# A minibinder against a Bradyrhizobium prolyl hydroxylase family protein

The target is a prolyl hydroxylase family protein from an unclassified Bradyrhizobium, possibly a single domain of it.

Target sequence: MEKVGQPLVAQKLVSIFSGAARPRIPFSVNEVAKGTDIYHFPFFSPMLADEIAQVVENAPYEPSLTSSGGGRDHRRSHGFFMHEISRALVESFISYASEPLDYAVRHAWQWTFSNIADVSLLRYEPGEFYLRHIDAADSELCAIRQVSFVIYLSDDCLGGNTFFPRQKVSIVPKKGWAVIFPSGITHPHEAQSIISGVKYVIVGWLFRAA

Starting binder, 73 residues: MKILKFSGNPDLIRNKEIEEVLIKEIEKLEKKYPEADGIEIQVAEDDDYIDVSIYILVNGKRKASVYKPFPRQ

A model of the two together, with the target as the first chain:
């Protein structure tokens, strides 16, 4: 068996998600503005977010897949799915993330999920972006998405807001914070272009299986 | 193919250019998912766009979708 074949980045991340101190502090899951269905709350401590960001700085990013859109490139970013790196990585993240995410969706919508899917790390460098889209679109895997989460690992870039044109809400990256929102047509959004610095995020999707 | 569910204001997509695009997208979905027994259409708007989502349904469940934002005129 090739147990030692895990990438160094995956081993470090597994150690972080499995062994880091996890404060079980009550947190406030605040709607960013009344009626928007967009909630913003602390997820990682700033120290933990920094540790993750330093590890993923050297991760094996690939250009993100092309999304639907107009005649120009619609998305320019780099990333990787945790499950493509190792099962241990994605399982350790889910083990860490399930309780705080469950709390958040129960507070926001009195809702619960059975699955966390397609968890990935994304990197946005200057000039990179993701134009207007919805997350529950196109493929069978994407069409089942019900709630999106974005967890910001850095906040020292210029630009890079998560912008929701229907809600007229702009989320400035805040280190260690998560934003959650419905994945469907009510919440088209974009990752606005990076002016300077680098933005790192963890993204993923929640759904209830039949 | 039958529209089994519709939400939003249908007047927003009563534009020939929009209708032609949506018909083409439905035809693509029908070809890709011959087991489909219907579609669900959702329409929404903001200041700048009319947003349309079309879901292919199999046994009442969503199998796939397409999202098309149309600039407002």
């Amino acid at each position: 068996m090739e147990k030692v074949g895990q990438p160094l980045v995956a081993q470090k991340l597994v150690s972080i998600f499995s062994g880091a101190a996890r404060p079980r502090i009550p947190f406030s899951v605040n709607e960013v503005a009344k009626g928007t269905d967009i909630y913003h709350f602390p997820f990682f401590s700033p120290m933990l977010a920094d540790e993750i960001a330093q590890v993923v700085e050297n991760a094996p990013y690939e250009p993100s897949l092309t999304s639907s859109g107009g005649g120009r490139d619609h998305r320019r970013s780099h990333g990787f799915f945790m499950h493509e790196i190792s099962r241990a990585l994605v399982e350790s993240f889910i083990s860490y993330a399930s309780e705080p995410l469950d709390y958040a969706v129960r507070h926001a919508w009195q809702w619960t999920f059975s699955n966390i899917a397609d968890v990935s790390l994304l990197r946005y460098e200057p000039g990179e972006f993701y134009l207007r889209h919805i997350d529950a679109a196109d493929s069978e895997l994407c069409a089942i998405r019900q709630v999106s989460f974005v967890i910001y690992l850095s906040d020292d870039c210029l630009g890079g807001n998560t912008f929701f044109p229907r809600q007229k809400v702009s989320i400035v990256p805040k280190k260690g914070w998560a934003v959650i929102f419905p994945s469907g047509i009510t919440h088209p959004h974009e990752a606005q272009s990076i002016i300077s610095g680098v933005k790192y995020v963890i993204v993923g999707w929640l759904f209830r299986a039949a | 193919m039958k529209i089994l569910k519709f939400s939003g204001n249908p007047d927003l997509i009563r534009n020939k250019e929009i209708e032609e695009v949506l018909i083409k997208e439905i035809e693509k979905l029908e070809k890709k998912y011959p087991e489909a027994d219907g579609i669900e259409i959702q329409v929404a708007e903001d200041d700048d766009y009319i947003d349309v989502s079309i879901y292919i349904l199999v046994n009442g469940k969503r199998k796939a979708s397409v999202y098309k934002p149309f600039p407002r005129q």

All structures and binding effects described here come from computation, and none is an experimental measurement.

1. The starting binder serves as the template, the best design so far, against which a variant is compared. V21T changes a valine in the binder's second helix that has no steady contact with the target. The swap is predicted to be neutral, and the template stays. T21 makes no steady contact either, so trading a methyl for a hydroxyl here probably goes unnoticed at the interface.

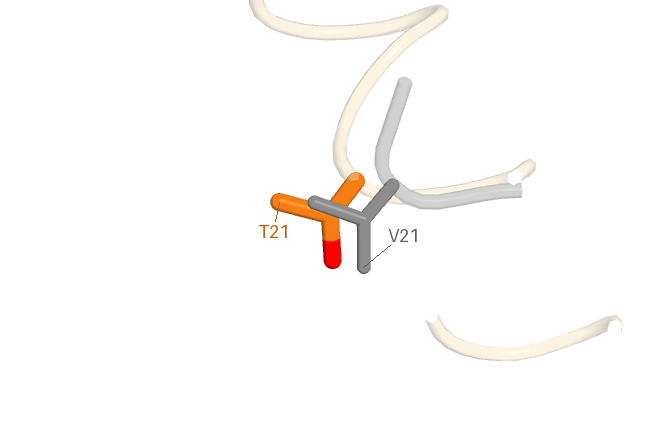
V21T, with no target residue near enough to draw; close-ups show old side chains in gray, new ones in orange and target residues in blue. Dashes in these pictures mark polar contacts in a single prediction; a bond that most other predictions lack is treated as absent in the text.

2. D46T/D47A removes two neighboring carboxylates. Binder D46, on strand 2, forms a salt bridge with target R132 and lies against R166, while D47, in the following loop, pairs with target K168. The variant scores below the template and is dropped. It cannot be placed on the target with confidence, so its contacts are unknown. This basic patch likely favors acidic partners, though the two losses cannot be weighed separately.

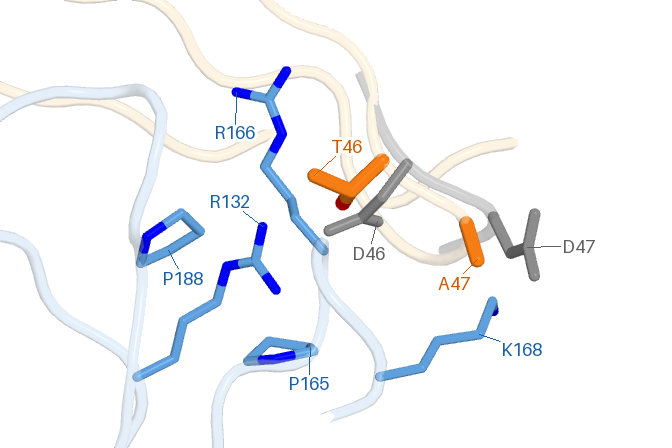
D46T/D47A laid onto the template's pose, with target R132, R166 and K168.

3. In E45P/D51E, the old E45 only grazes target R166, whereas D51, on strand 3, bridges to target R132 and rests against I185. This pair underperforms in silico and is set aside. No reliable binding mode emerges. Proline could disturb strand 2 by removing a backbone NH, and glutamate, though still acidic, may overshoot the spot that aspartate reaches. Either would be enough.

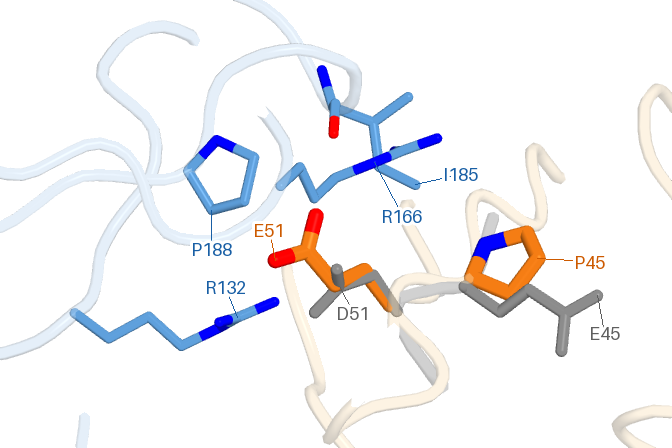
E45P/D51E laid onto the template's pose, near target R132, R166 and I185.

4. Y55H puts a smaller, more polar ring on strand 3, where the tyrosine lightly brushes target A136 and A143. The variant ranks about level with the template, which is retained. Its placement is uncertain, however, so this is weak evidence that histidine is tolerated. The tyrosine may simply contribute little at this stage.

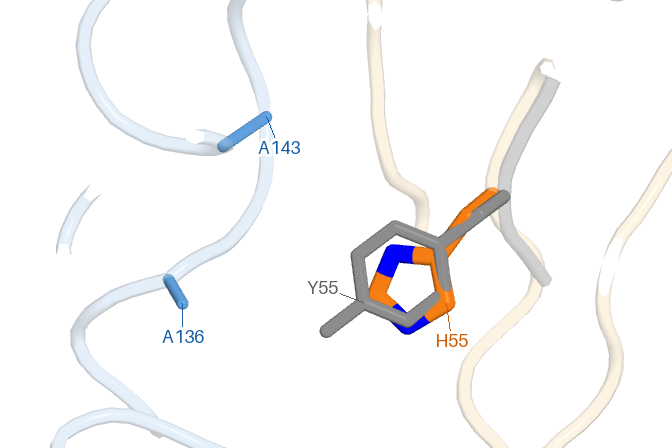
Y55H beside target A136 and A143.

5. K63N/S65T alters strand 4. Binder K63 lies along target E140 and forms a salt bridge with it. S65 hydrogen bonds to the backbone of target A136 and D138, and also pairs with D138 main chain to main chain. The combination is predicted to be deleterious and is not kept. With no trustworthy pose, I can only suggest that asparagine gives up the charge pair, or that threonine's branch crowds a close approach between backbones.

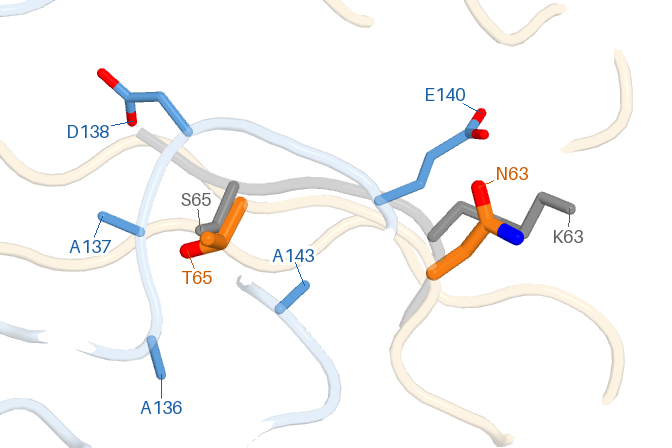
K63N/S65T with target A136, D138 and E140.

6. D46Q/K63T neutralizes two binder charges, the aspartate paired with target R132 and the lysine paired with target E140. It ranks lower, leaving the template unchanged. The variant has no well-defined position on the target. Losing salt bridges at two separate parts of the interface is a plausible cause, but their shares are unknown.

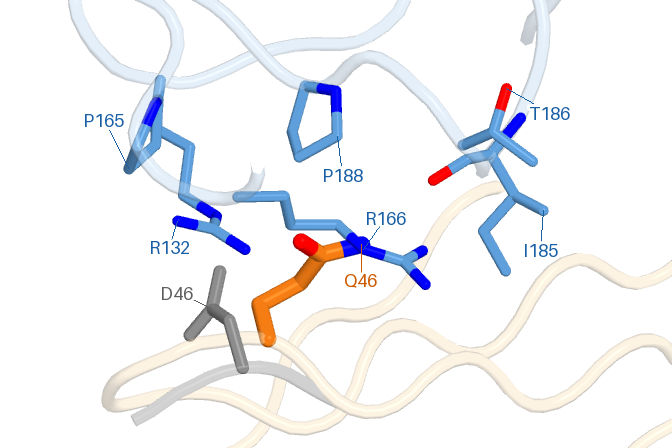
D46Q laid onto the template's pose, near target R132 and R166.

7. A64M/S65A changes adjacent residues on strand 4. A64 makes only glancing contact with target D138, S139 and A143, and S65 supplies the hydrogen bonds to the A136 and D138 backbone. The variant scores above the template and replaces it. M64 now lies across target D138, S139 and E140. A65 gives up the hydroxyl but keeps the main-chain bond to D138 and nestles against A143. Elsewhere, binder Y33 gains packing and a hydrogen bond with E140, and Y67 gains a backbone hydrogen bond to D138. The strand seems to seat better along this target loop, although neither swap can be credited alone.

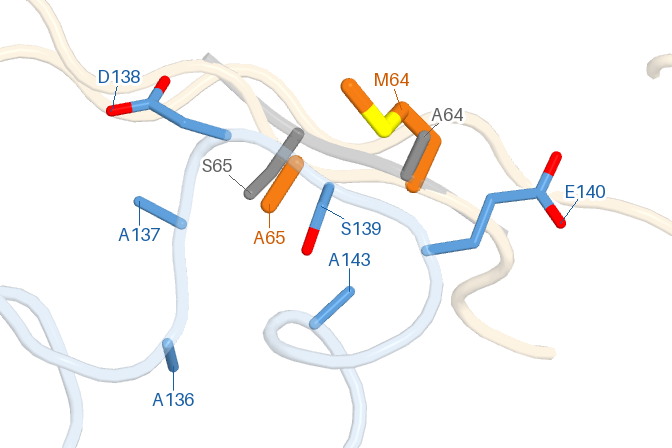
A64M/S65A along the target loop that includes D138, S139, E140 and A143.

8. A44Y/A65D enlarges two binder alanines, A44 against target I185, and A65 against A143 with its main chain bonded to D138. The result ranks far lower and is discarded. No dependable pose is found. Tyrosine may not fit beside I185, and aspartate would bring a negative charge into a tight spot near the acidic D138 and E140.

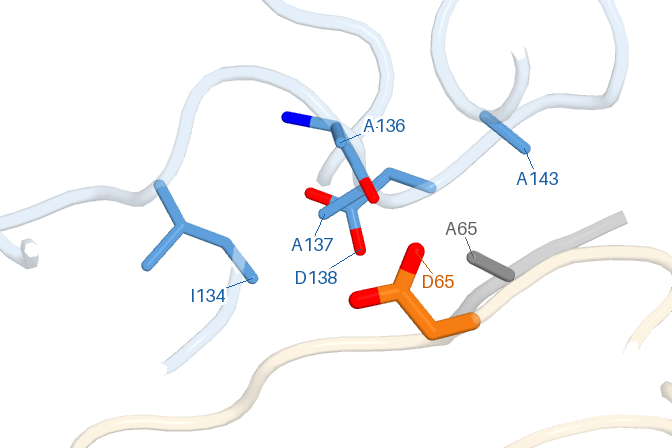
A65D with target A136, A137, D138 and A143.

9. Y33F/K63Q changes two binder residues that lean on target E140, with Y33 also hydrogen bonding to it. The variant underperforms the template in silico and is not adopted. F33 still touches E140 but has no hydroxyl to offer, and Q63 only skims E140 and A143. The contacts of M64 with D138 and of A65 with A143 also disappear. Removing a donor and a positive charge together probably loosens the hold on this acidic loop.

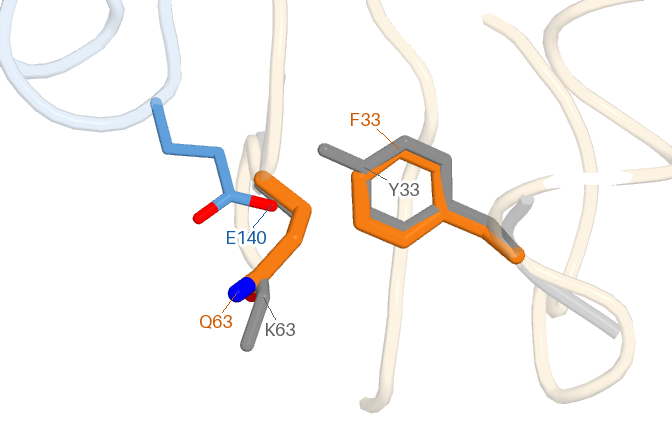
Y33F/K63Q around target E140.

10. S53V replaces a strand 3 serine that sits against target I185. This variant scores far above the template and takes its place. V53 touches the same isoleucine and adds no new partner, so the gain probably lies in the quality of the contact. A nonpolar side chain now covers a nonpolar one, where a hydroxyl may have been partly buried. Valine also suits a β-strand. Because the swap comes alone, the predicted gain belongs to it.

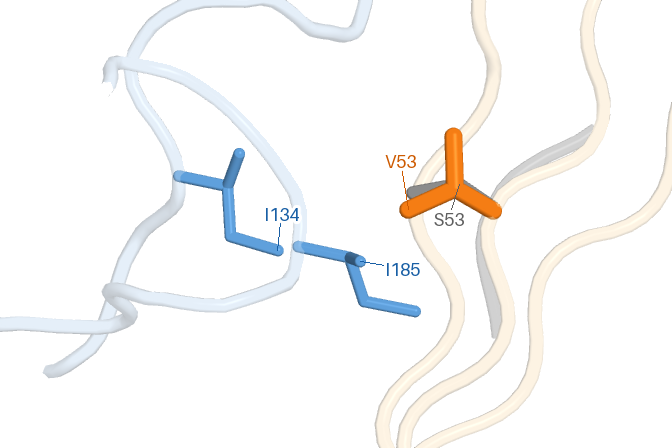
S53V next to target I134 and I185.

11. K61E/M64A reverses the charge of binder K61, which rests on target A210, and returns M64, spread over target D138 to E140, to alanine. The pair is predicted to be beneficial and becomes the template. E61 scarcely reaches A210, and A64 keeps only the E140 contact. Around E140 the partners shift: binder K32 now lies against it and forms a salt bridge, K63 loses both interactions, and Y33 loses its packing but keeps its hydrogen bond. Binder Y55 settles against target A143. This rearrangement may explain the gain, but which swap drives it is unclear. Methionine is evidently dispensable in this background.

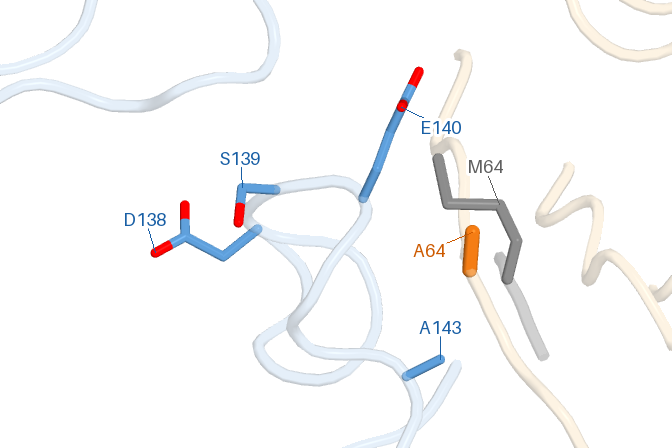
M64A with target D138, S139, E140 and A143.

12. Y33D/R62E introduces two acids, in place of the tyrosine that hydrogen bonds to target E140 and an arginine at the fringe of target A143 and I144. The variant scores far below the template, which stands. D33 has no steady contact, and E62 just brushes A143. Binder A65 loses its contact with A143 and its main-chain bond, which in the current template goes to E140. Added negative charge likely repels the acidic loop, on top of the lost tyrosine bond.

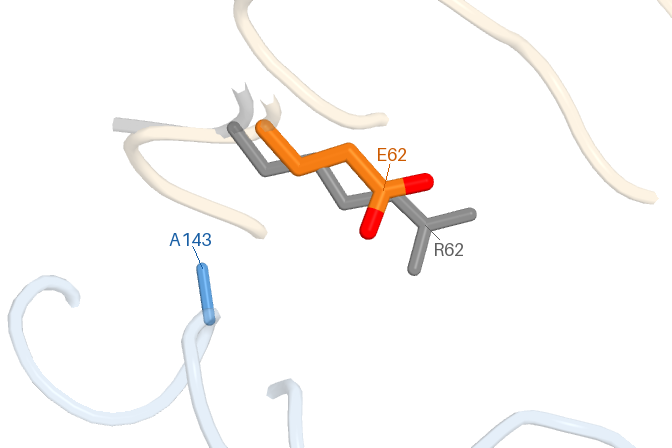
R62E near target A143.

13. V43T/Y67I pairs a valine marginally in contact with target I185 with a tyrosine that hydrogen bonds to target R132 and lies against H133 and I134. It ranks lower and is not carried forward. T43 stays as peripheral as the valine. I67 touches I134 and A137 but loses R132 and H133. Binder D46 gains a salt bridge to R166 and E61 meets A210, while K32 no longer lies against E140. The tyrosine is the likelier loss, since isoleucine has neither its reach nor its hydroxyl.

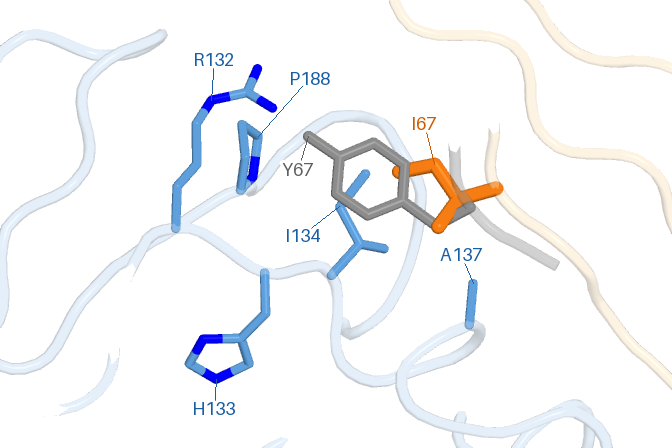
Y67I among target R132, H133, I134 and A137.

14. A44L/D46A swaps the alanine on target I185 and the aspartate that bridges to R132 and touches R166. The prediction is deleterious, and the template is unchanged. L44 spreads over R166, I185 and T186, and binder E45 gains a backbone hydrogen bond to R166. A46 still touches R166, but its salt bridge is gone, and A65 slips off A143. The wider hydrophobic contact apparently fails to repay the lost charge pair, or the leucine itself nudges the binder out of place.

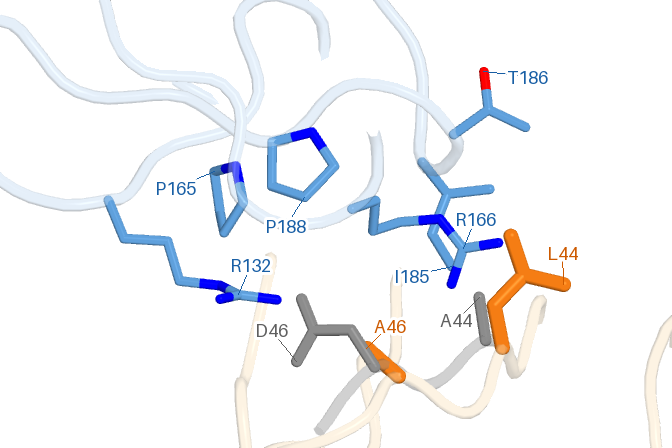
A44L/D46A with target R132, R166, I185 and T186.

15. Y49Q/Y67I removes both binder tyrosines at target R132, Y49 lying against it and Y67 hydrogen bonding to it while touching H133 and I134. The variant underperforms in silico and is dropped. Q49 keeps contact with R132, and I67 again reaches only I134 and A137. As in variant 13, D46 picks up a salt bridge to R166 and K32 loses its packing with E140. Two similar setbacks sharing Y67I point to that tyrosine, although the swap is never tested alone.

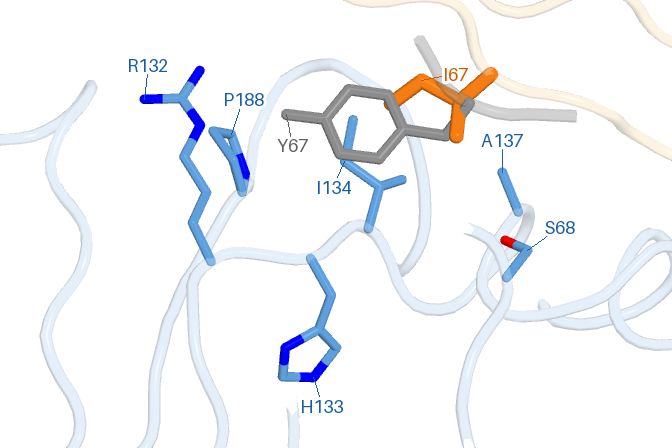
Y67I with target R132, H133, I134 and A137.

16. V53I/A65R enlarges the valine on target I185 and the alanine that sits against target A137 and A143 while bonding to the E140 main chain. It ranks far lower and is rejected. The complex cannot be modelled with confidence. Arginine might seem a match for an acidic loop, but there is probably no room for it where the backbones meet. The effect of isoleucine cannot be separated out.

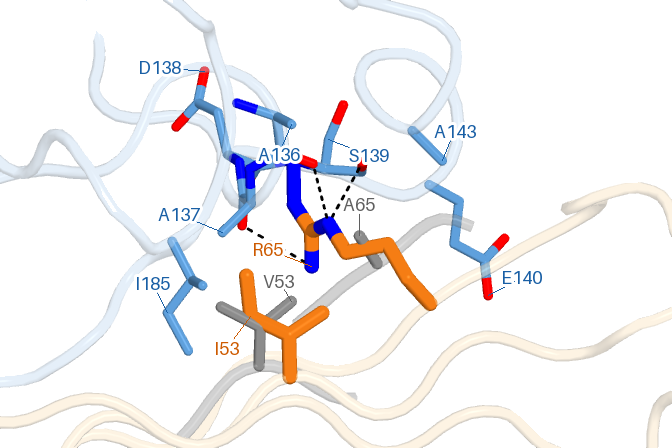
V53I/A65R with target A137, E140, A143 and I185.

The best design overall is variant 11, which carries S53V/K61E/S65A relative to the start. It ranks far higher than the starting binder, and its interface is predicted with confidence.

Final binder: MKILKFSGNPDLIRNKEIEEVLIKEIEKLEKKYPEADGIEIQVAEDDDYIDVVIYILVNGERKAAVYKPFPRQ

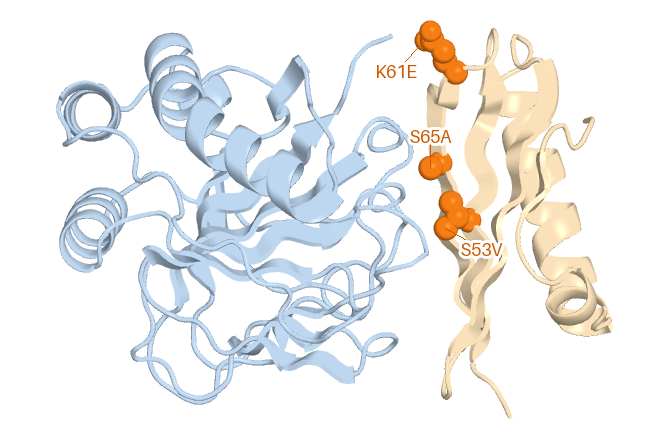
The final complex, with the target in pale blue, the binder in pale orange and side chains that differ from the start as orange spheres.

The predictions favor a binder that meets three patches on this target. Target I185 wants a compact nonpolar partner, and binder V53, supported by Q42 and A44, gives the clearest single gain. The basic patch favors acids, with binder D46 and D51 on target R132 and D47 on K168. Tyrosines complete that site, with Y49 against R132 and Y67 bonding to it while covering H133 and I134. The target loop from A137 to A143 favors a close approach by strand 4, with alanines at binder positions 64 and 65, V66 against E140 and Y55 against A143. Target E140 takes a positive charge from binder K32 and a hydrogen bond from Y33.

The predictions argue against large or charged side chains at binder position 65, bulk at 44, acids at 33 and 62, and giving up D46 or Y67. Variants that replace K63 also rank lower, though it has left the final interface. All these cautions come from paired swaps, so they are less certain than the case for valine at 53.